Interviewer: What is the target, and where does the binder sit?

Designer: It is a core-binding (CB) domain-containing protein from Candidatus Thorarchaeota, or possibly one domain of it. The binder, a nanobody, sits on a patch of helices and loops mixing charged and nonpolar side chains.

Interviewer: The target sequence is: MEEKEFVAFMKKERKSDSTIAACLNDIMEFETYLEQKGTSLVKAIPSDLESFAQDYKNKKRTSKLMWTLSHFFEFIDNKELLFTARKIRKGKIKATRKPFKIKDFRGINSEHAIKLAEIGIDNVAKMLEVGKTSEMRLKLSKQTGLNIKIIEEIVKLSDLARIQGLKGIRARLYYNAGFDFLEKLRQTSPEELLQITREFVERTGFDGIAPLPKEAKGAIEAAKKLPDIIEW

The starting nanobody is: EVQLVESGGGLVQAGGSLRLSCAASGFTLSNLVSTWYRQAPGKEREWVAAIMPNDYTSYADSVKGRFTISRDNSKNTVYLQMNSLKPEDTAVYYCNVFRPPPRRSDFDYWGQGTQVTVSS

Modelled complex:
């Protein structure tokens, strides 16, 4: 839709007419793919980009597509998609990786997960995209009939799940122990995190073990590296 | 003024059911962790079940599938529904509430207990 403005952007970047024409074709291919999946270029999320890359299986073609889409995401100032495209191109994210399912978090009410899945929100990537702002979370609450606090909990669990190894029961452990925001993990020490989570497991009988020292340190380090993507 | 009062204990035959209540006054349960413990004669106090402010529940292995903890915030009361009772469940049952992590105080209160006796 902003083809003329994108062309002008690419010309300012000193790209040839033939390069720009190839980029427009690549963007059209991605847009067509998204439409077949029931979404759009403006609604695209990282998992859509990862799925698109998977379907191409050709490493050279995938690399060129990600190069093109990086320029487009830079043009529209979509930092999350830009970051994802660059990581796929560098091979730091496997193109076949499936997003974690919301229903697989420990302690999730199955009826709540079903209501979200009915409107297309069945994984953490979708949840993070549609739950970014207070206004968006309120819309989800109205659409699903779920209390806003249930929506907030699932968004927080999904945000924690961006940390490798912090999914399912581990996400529930950190959440219930009071580490329900990434910022709380960034601000704590490994020693404090271990003490709090051990006390939590002991006092509540939580059916998972407290974090090990290396796990706690790794979770804090990962939280410090992740960008904030949710507005509270 | 802060009080936790357990009720609903008594004598019941094996296979029977009881519902324990723990009514709180002087404070609100909704933001606290509520737990049940039990102590049989000659044994150490044993954790039984817990319910978090977000309604997440946990149970000791010995009671899973038989006991259900719940909370009614409008009545400021936590419950323990005990089904399929066994003689081994005979104990004094205690209600405990405490502030979940991160803690800012030593808010940690216990009831006086209610006797549950399961006869064979």
């Amino acid at each position: 839709m902003e083809e003329k403005e994108f062309v002008a952007f690419m010309k300012k970047e000193r790209k040839s007419d033939s390069t720009i024409a190839a980029c427009l074709n690549d963007i059209m291919e991605f847009e067509t793919y998204l439409e077949q999946k029931g979404t759009s270029l403006v609604k695209a999320i990282p998992s859509d980009l990862e799925s698109f890359a998977q379907d191409y299986k050709n490493k050279k073609r995938t690399s060129k597509l990600m190069w093109t889409l990086s320029h487009f995401f830079e043009f529209i100032d979509n930092k999350e998609l830009l970051f994802t495209a660059r990581k796929i191109r560098k091979g730091k994210i496997k193109a076949t990786r499936k997003p974690f399912k919301i229903k697989d978090f420990r302690g999730i009410n199955s009826e709540h997960a079903i209501k979200l899945a009915e409107i297309g929100i069945d994984n953490v990537a979708k949840m993070l995209e549609v739950g970014k702002t207070s206004e968006m979370r309120l819309k989800l609450s109205k659409q699903t009939g779920l209390n806003i606090k249930i929506i907030e909990e699932i968004v927080k669990l999904s945000d924690l799940a961006r940390i490798q190894g912090l999914k399912g029961i581990r996400a529930r452990l950190y959440y219930n122990a009071g580490f329900d925001f990434l910022e709380k993990l960034r601000q704590t020490s490994p020693e404090e995190l271990l003490q709090i989570t051990r006390e939590f497991v002991e006092r509540t009988g939580f059916d998972g073990i407290a974090p090990l020292p290396k796990e706690a340190k790794g979770a804090i380090e990962a939280a410090k590296k992740l960008p904030d993507i949710i507005e509270w | 003024e802060v009080q936790l009062v357990e009720s609903g204990g008594g004598l019941v035959q094996a296979g029977g059911s009881l519902r324990l209540s723990c009514a709180a006054s002087g404070f609100t349960l909704s933001n606290l962790v509520s737990t049940w413990y039990r102590q049989a004669p000659g044994k150490e106090r044993e954790w039984v079940a817990a319910i978090m402010p977000n309604d997440y529940t946990s149970y000791a292995d010995s009671v899973k599938g038989r006991f259900t903890i719940s909370r009614d915030n409008s009545k400021n009361t936590v419950y323990l529904q005990m089904n399929s009772l066994k003689p081994e469940d005979t104990a004094v049952y205690y209600c405990n509430v405490f502030r979940p992590p991160p803690r800012r105080s030593d808010f940690d209160y216990w009831g006086q207990g209610t006797q549950v006796t399961v006869s064979s």

How do they meet?

Designer: All structures and outcomes here are computational predictions about the interface, not measurements. Numbering is sequential along each chain, with no antibody scheme.

The binder's framework W47 rests on target T204 and G205. In CDR2, A50, M52, N54 and Y56 cover a surface including target R106, N176, F200 and F206. In CDR3, N96, F98 and D108 converge on target R203, while P101 lies against target I196. Each variant is compared with the template, the best design so far.

Interviewer: What impact do Y56→I and P101→I have on binding strength?

Designer: Predicted strength is essentially unaffected, so the template stays. Isoleucine at 56 keeps the tyrosine's contacts with target R106, G107 and R172 but loses F206. At 101, isoleucine leaves target I196 and only grazes A177 and G178. New contacts may compensate: binder V33 and M52 reach target T204, and binder W47 hydrogen-bonds to the backbone of target R203.

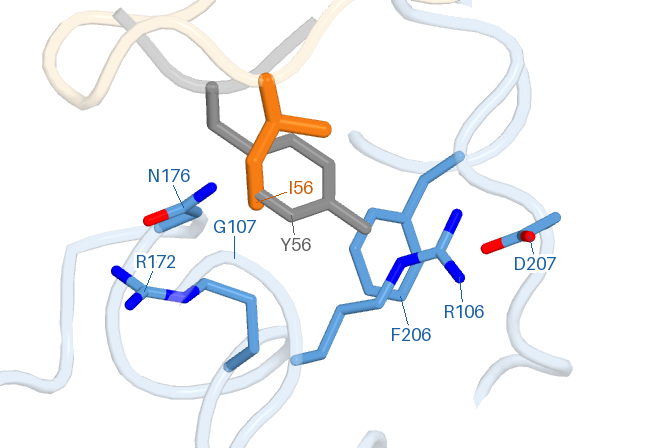
Y56→I is shown with the old side chain gray, the new one orange, and target residues including R106, R172 and F206 blue. Dashes in these pictures mark polar contacts in a single prediction; only those that persist from model to model count as bonds in the text.

Interviewer: What change in binding follows N54→Y with S58→N?

Designer: None, as modelled, and neither is kept. Binder position 54 trades its hydrogen bond to target N176 for packing against E153. The longer asparagine at 58 lies against target G205 and F206, which serine only brushes, and hydrogen-bonds to the G205 backbone. Meanwhile binder Y56 loses target R172, so gains and losses plausibly cancel.

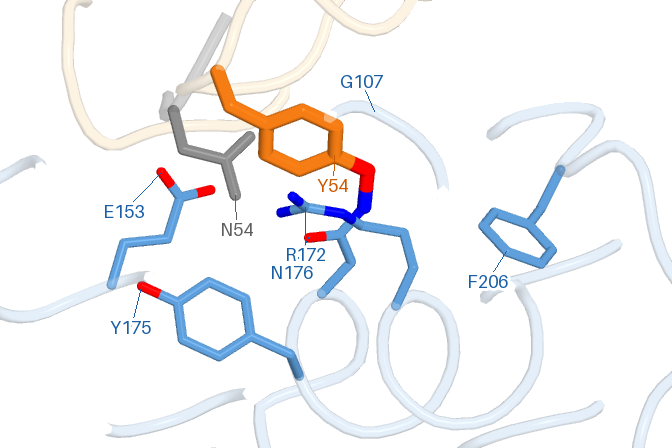
N54→Y is shown with target residues including E153, Y175 and N176.

Interviewer: Suppose I'm considering ordering Y56→L with F98→V. Does it bind better or worse than the template?

Designer: Far worse; predicted binding drops sharply. In the template, binder Y56 covers target R106, G107, R172 and F206, and binder F98 lies against target R203. The variant has no reliable pose, so contacts cannot explain the result. Since isoleucine is tolerated at 56, I suspect the loss of the ring at 98, a good partner for arginine's flat charged group, but neither substitution is isolated.

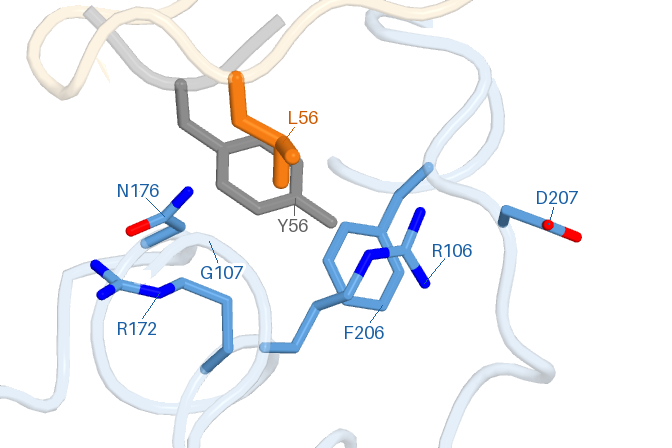
Y56→L is shown with target residues including R106, G107, R172 and F206.

Interviewer: What does S58→E do to affinity?

Designer: It leaves predicted affinity about where it is, and the template stands. Serine skims the target loop, whereas glutamate forms a salt bridge with target R106, packs along G205, F206 and D207, and hydrogen-bonds to the D207 backbone. The cost of stripping water from a carboxylate may offset these additions.

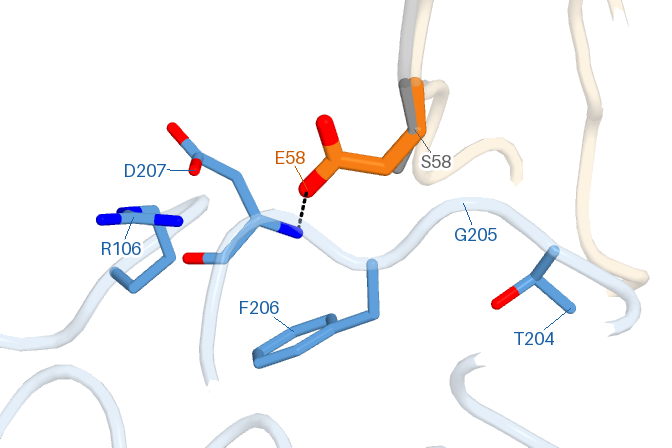
S58→E is shown beside target R106 and T204 through D207.

Interviewer: With P100→V, would the binder hold on more firmly?

Designer: Yes, more firmly in the prediction, and this becomes the template. The CDR3 proline has no consistent partner, while valine settles against target A177, G178 and F200, a nonpolar patch suited to a compact hydrophobic side chain. Binder P101 also gains target G178, and binder P102 gains target E199, so the benefit may come partly from the loop settling differently.

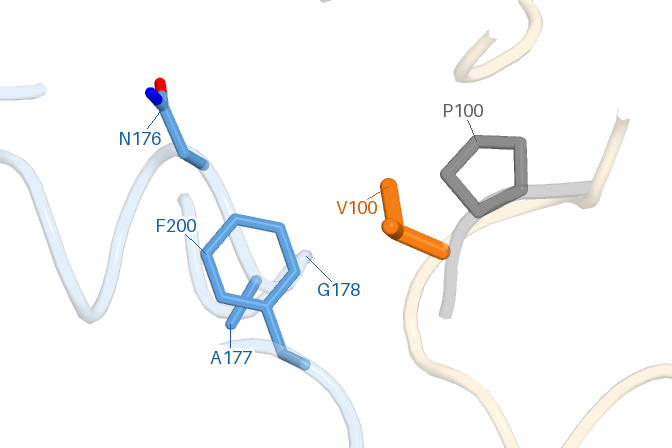
P100→V is shown with target N176, A177, G178 and F200.

Interviewer: With A50→G and R103→E, is binding tightened or loosened?

Designer: Greatly loosened, by the look of the model, so both are dropped. Glycine removes the methyl group that touches target T204. Binder R103 has a salt bridge with target E199 and lies along Q195 and I196; glutamate keeps I196 but puts a negative charge near E199. Repulsion is a likely contributor, though its share cannot be separated from the lost packing.

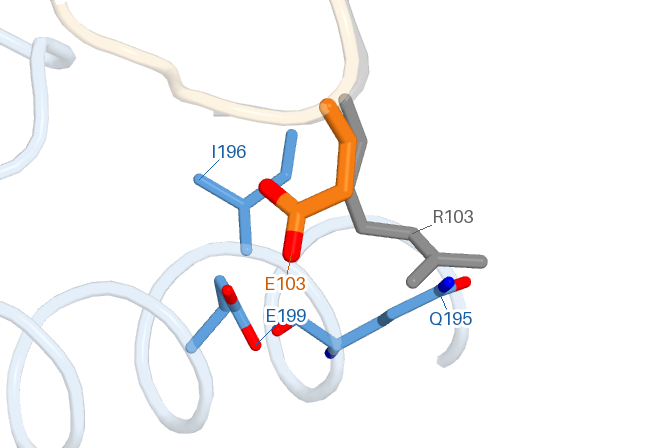
R103→E is shown with target Q195, I196 and E199.

Interviewer: How do T35→Y and M52→F affect binding strength?

Designer: Computed strength decreases steeply, and the template stays. Binder T35, in CDR1, just reaches target R203, while binder M52 fits against target N176 and F200. The variant cannot be placed with confidence. Two rigid rings may crowd spaces that suit a small threonine and a flexible methionine, but that is conjecture.

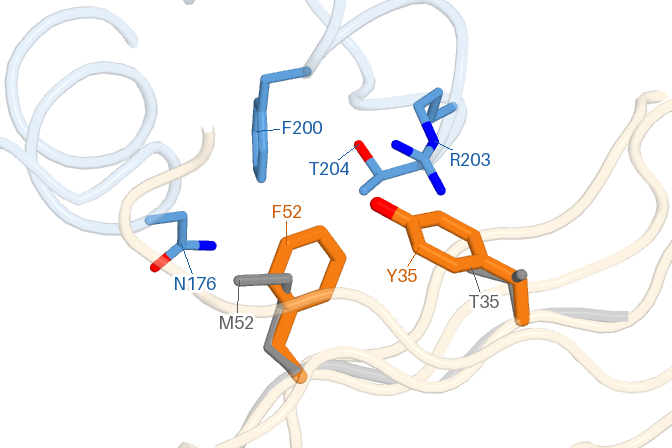
M52→F and T35→Y are shown with the variant laid onto the earlier design's pose, beside target N176, F200, R203 and T204.

Interviewer: Give me a word for the consequence of P53→L with P102→L.

Designer: Improvement, as predicted, and both enter the template. Leucine at 53 brushes target N176, where proline has no steady contact. Leucine at 102 keeps target E199 and F200 but loses I196. Those contacts explain little, but the neighbors shift too. Binder N54 moves its hydrogen bond from target N176 to Y175 and gains E153, and binder R103 switches its salt bridge from target E199 to E192. Removing the prolines may let the loops seat better.

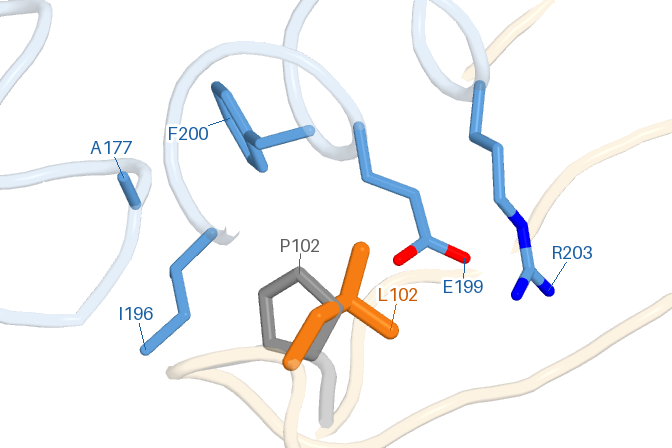
P102→L is shown with target residues including I196, E199 and F200.

Interviewer: If I order the reversion V100→P, should I expect better or worse binding?

Designer: Neither; it is predicted to be about the same, so valine stays. Proline now touches target A177 and G178, missing only valine's contact with F200, and binder F98 shifts from target R203 onto F200. Valine's earlier advantage apparently depends on the surrounding sequence.

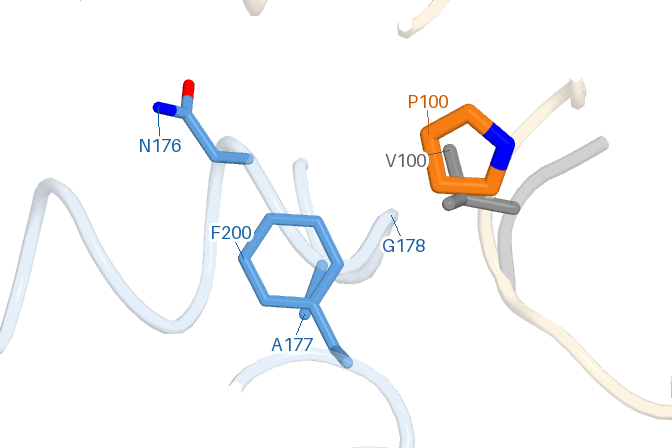
V100→P is shown with target N176, A177, G178 and F200.

Interviewer: What happens to affinity with Y56→E?

Designer: Modelled affinity hardly moves, and tyrosine remains. Its broad packing against target R106, G107, R172 and F206 gives way to a salt bridge with R106, while binder N54 loses target E153 and Y175. Charge pairing seems able to stand in for the ring here.

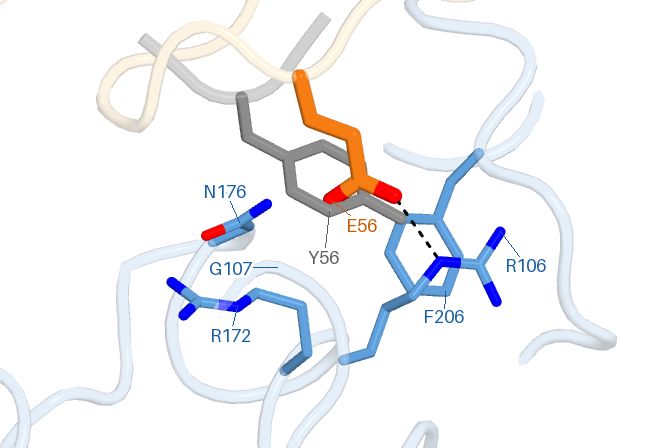
Y56→E is shown with target residues including R106, R172 and F206.

Interviewer: Would F98→L with P101→K give a firmer hold?

Designer: No, a much weaker one is predicted, and neither carries forward. Leucine at 98 keeps target R203 but loses T204. Proline at 101 nestles against target G178, F179 and I196, whereas lysine scarcely reaches A177 and I196. A flexible, charged side chain probably suits that nonpolar patch poorly, and leucine offers arginine no aromatic face. Either could be responsible.

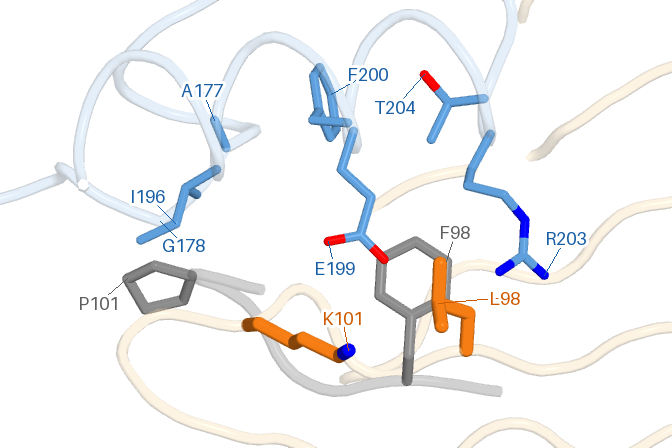
P101→K and F98→L are shown with target residues including G178, I196, R203 and T204.

Interviewer: Do N54→G and S105→G tighten or loosen binding?

Designer: They tighten it, going by the prediction, and this is the new template. Glycine at 54 gives up the hydrogen bond to target Y175 and most contact with E153, while binder L53 now lies against target Y175. Binder L102 loses target F200, and binder position 105 has no steady contact before or after. Glycine may permit a backbone turn that brings the leucine onto the ring, though an indirect effect from 105 is also possible.

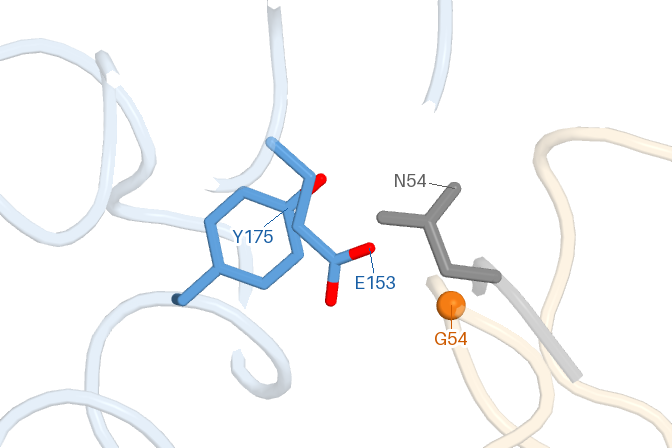
N54→G is shown with target E153 and Y175.

Interviewer: What is the impact of P101→Y on binding strength?

Designer: Predicted strength decreases, so proline stays. Tyrosine keeps target G178 and F179 and reaches K184, but loses I196. Binder L102 also comes away from target E199 and R203, and binder R103 loses its salt bridge with target E192. The bulky ring seems to displace the adjoining stretch of CDR3.

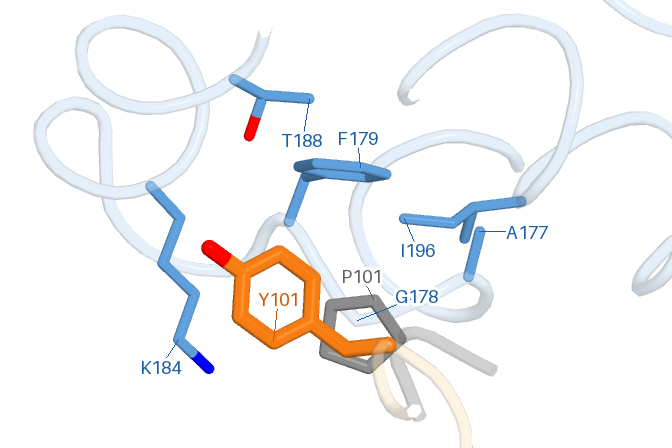
P101→Y is shown with target residues including G178, F179, K184 and I196.

Interviewer: Briefly, what is the consequence of Y56→G with V100→I?

Designer: Decline, a large one in the prediction, so the template is unchanged. Binder Y56 by now hydrogen-bonds to target R106 and D207 on top of its packing, and glycine retains none of that. Binder M52 and L53 lose contacts too. Isoleucine at 100 touches the same target residues as valine, which makes the glycine the likelier cause without proving it.

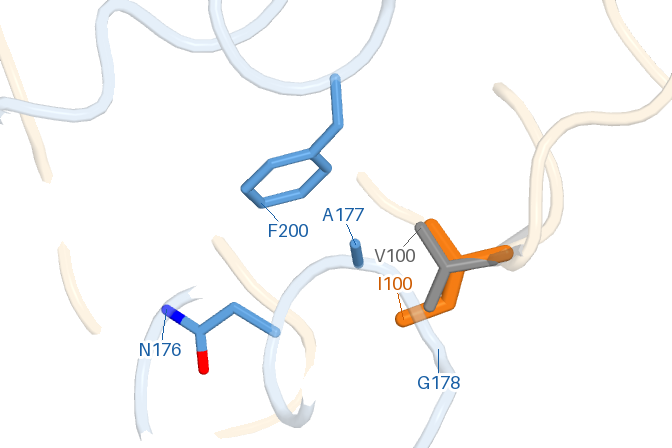
V100→I is shown with target N176, A177, G178 and F200.

Interviewer: Which design is best overall?

Designer: The one carrying P53→L, N54→G, P100→V, P102→L and S105→G. It is predicted to bind far better than the start, with a confidently modelled interface. Its sequence is: EVQLVESGGGLVQAGGSLRLSCAASGFTLSNLVSTWYRQAPGKEREWVAAIMLGDYTSYADSVKGRFTISRDNSKNTVYLQMNSLKPEDTAVYYCNVFRVPLRRGDFDYWGQGTQVTVSS

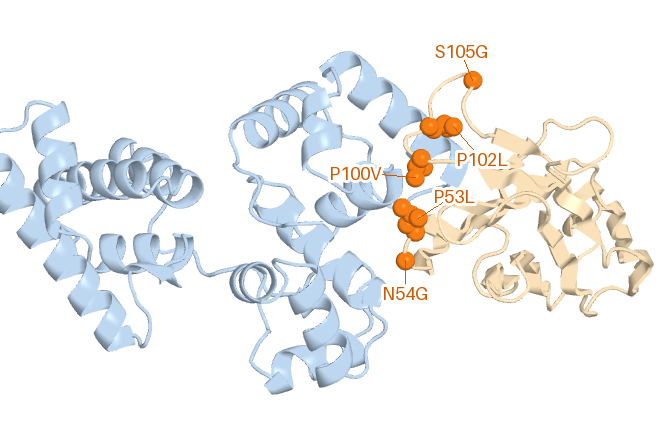
The whole final complex is shown with the target pale blue, the binder pale orange, and side chains that differ from the start as orange spheres.

Interviewer: What does this target want from a binder?

Designer: The predictions favor surrounding target R203 with hydrogen bonds from binder Y37 and N96, a salt bridge from D108 and the ring of F98. Binder W47, A50 and M52 supply nonpolar cover for target T204 next door.

In CDR2, they favor leucine at 53 beside glycine at 54, and a side chain at 56 that engages target R106 through packing or charge. Extra contacts at 58 bring no evident gain. In CDR3, they favor compact nonpolar residues facing target A177, G178 and I196: valine at 100, or proline in a suitable context, and proline at 101. Leucine at 102 and arginine at 103 then meet the helix bearing target E192 and E199.

They disfavor tyrosine at binder position 101. With less certainty, because these substitutions come in pairs, they also disfavor losing the ring at 98, lysine at 101, glutamate at 103, glycine at 50 or 56, and aromatic bulk at 35 and 52.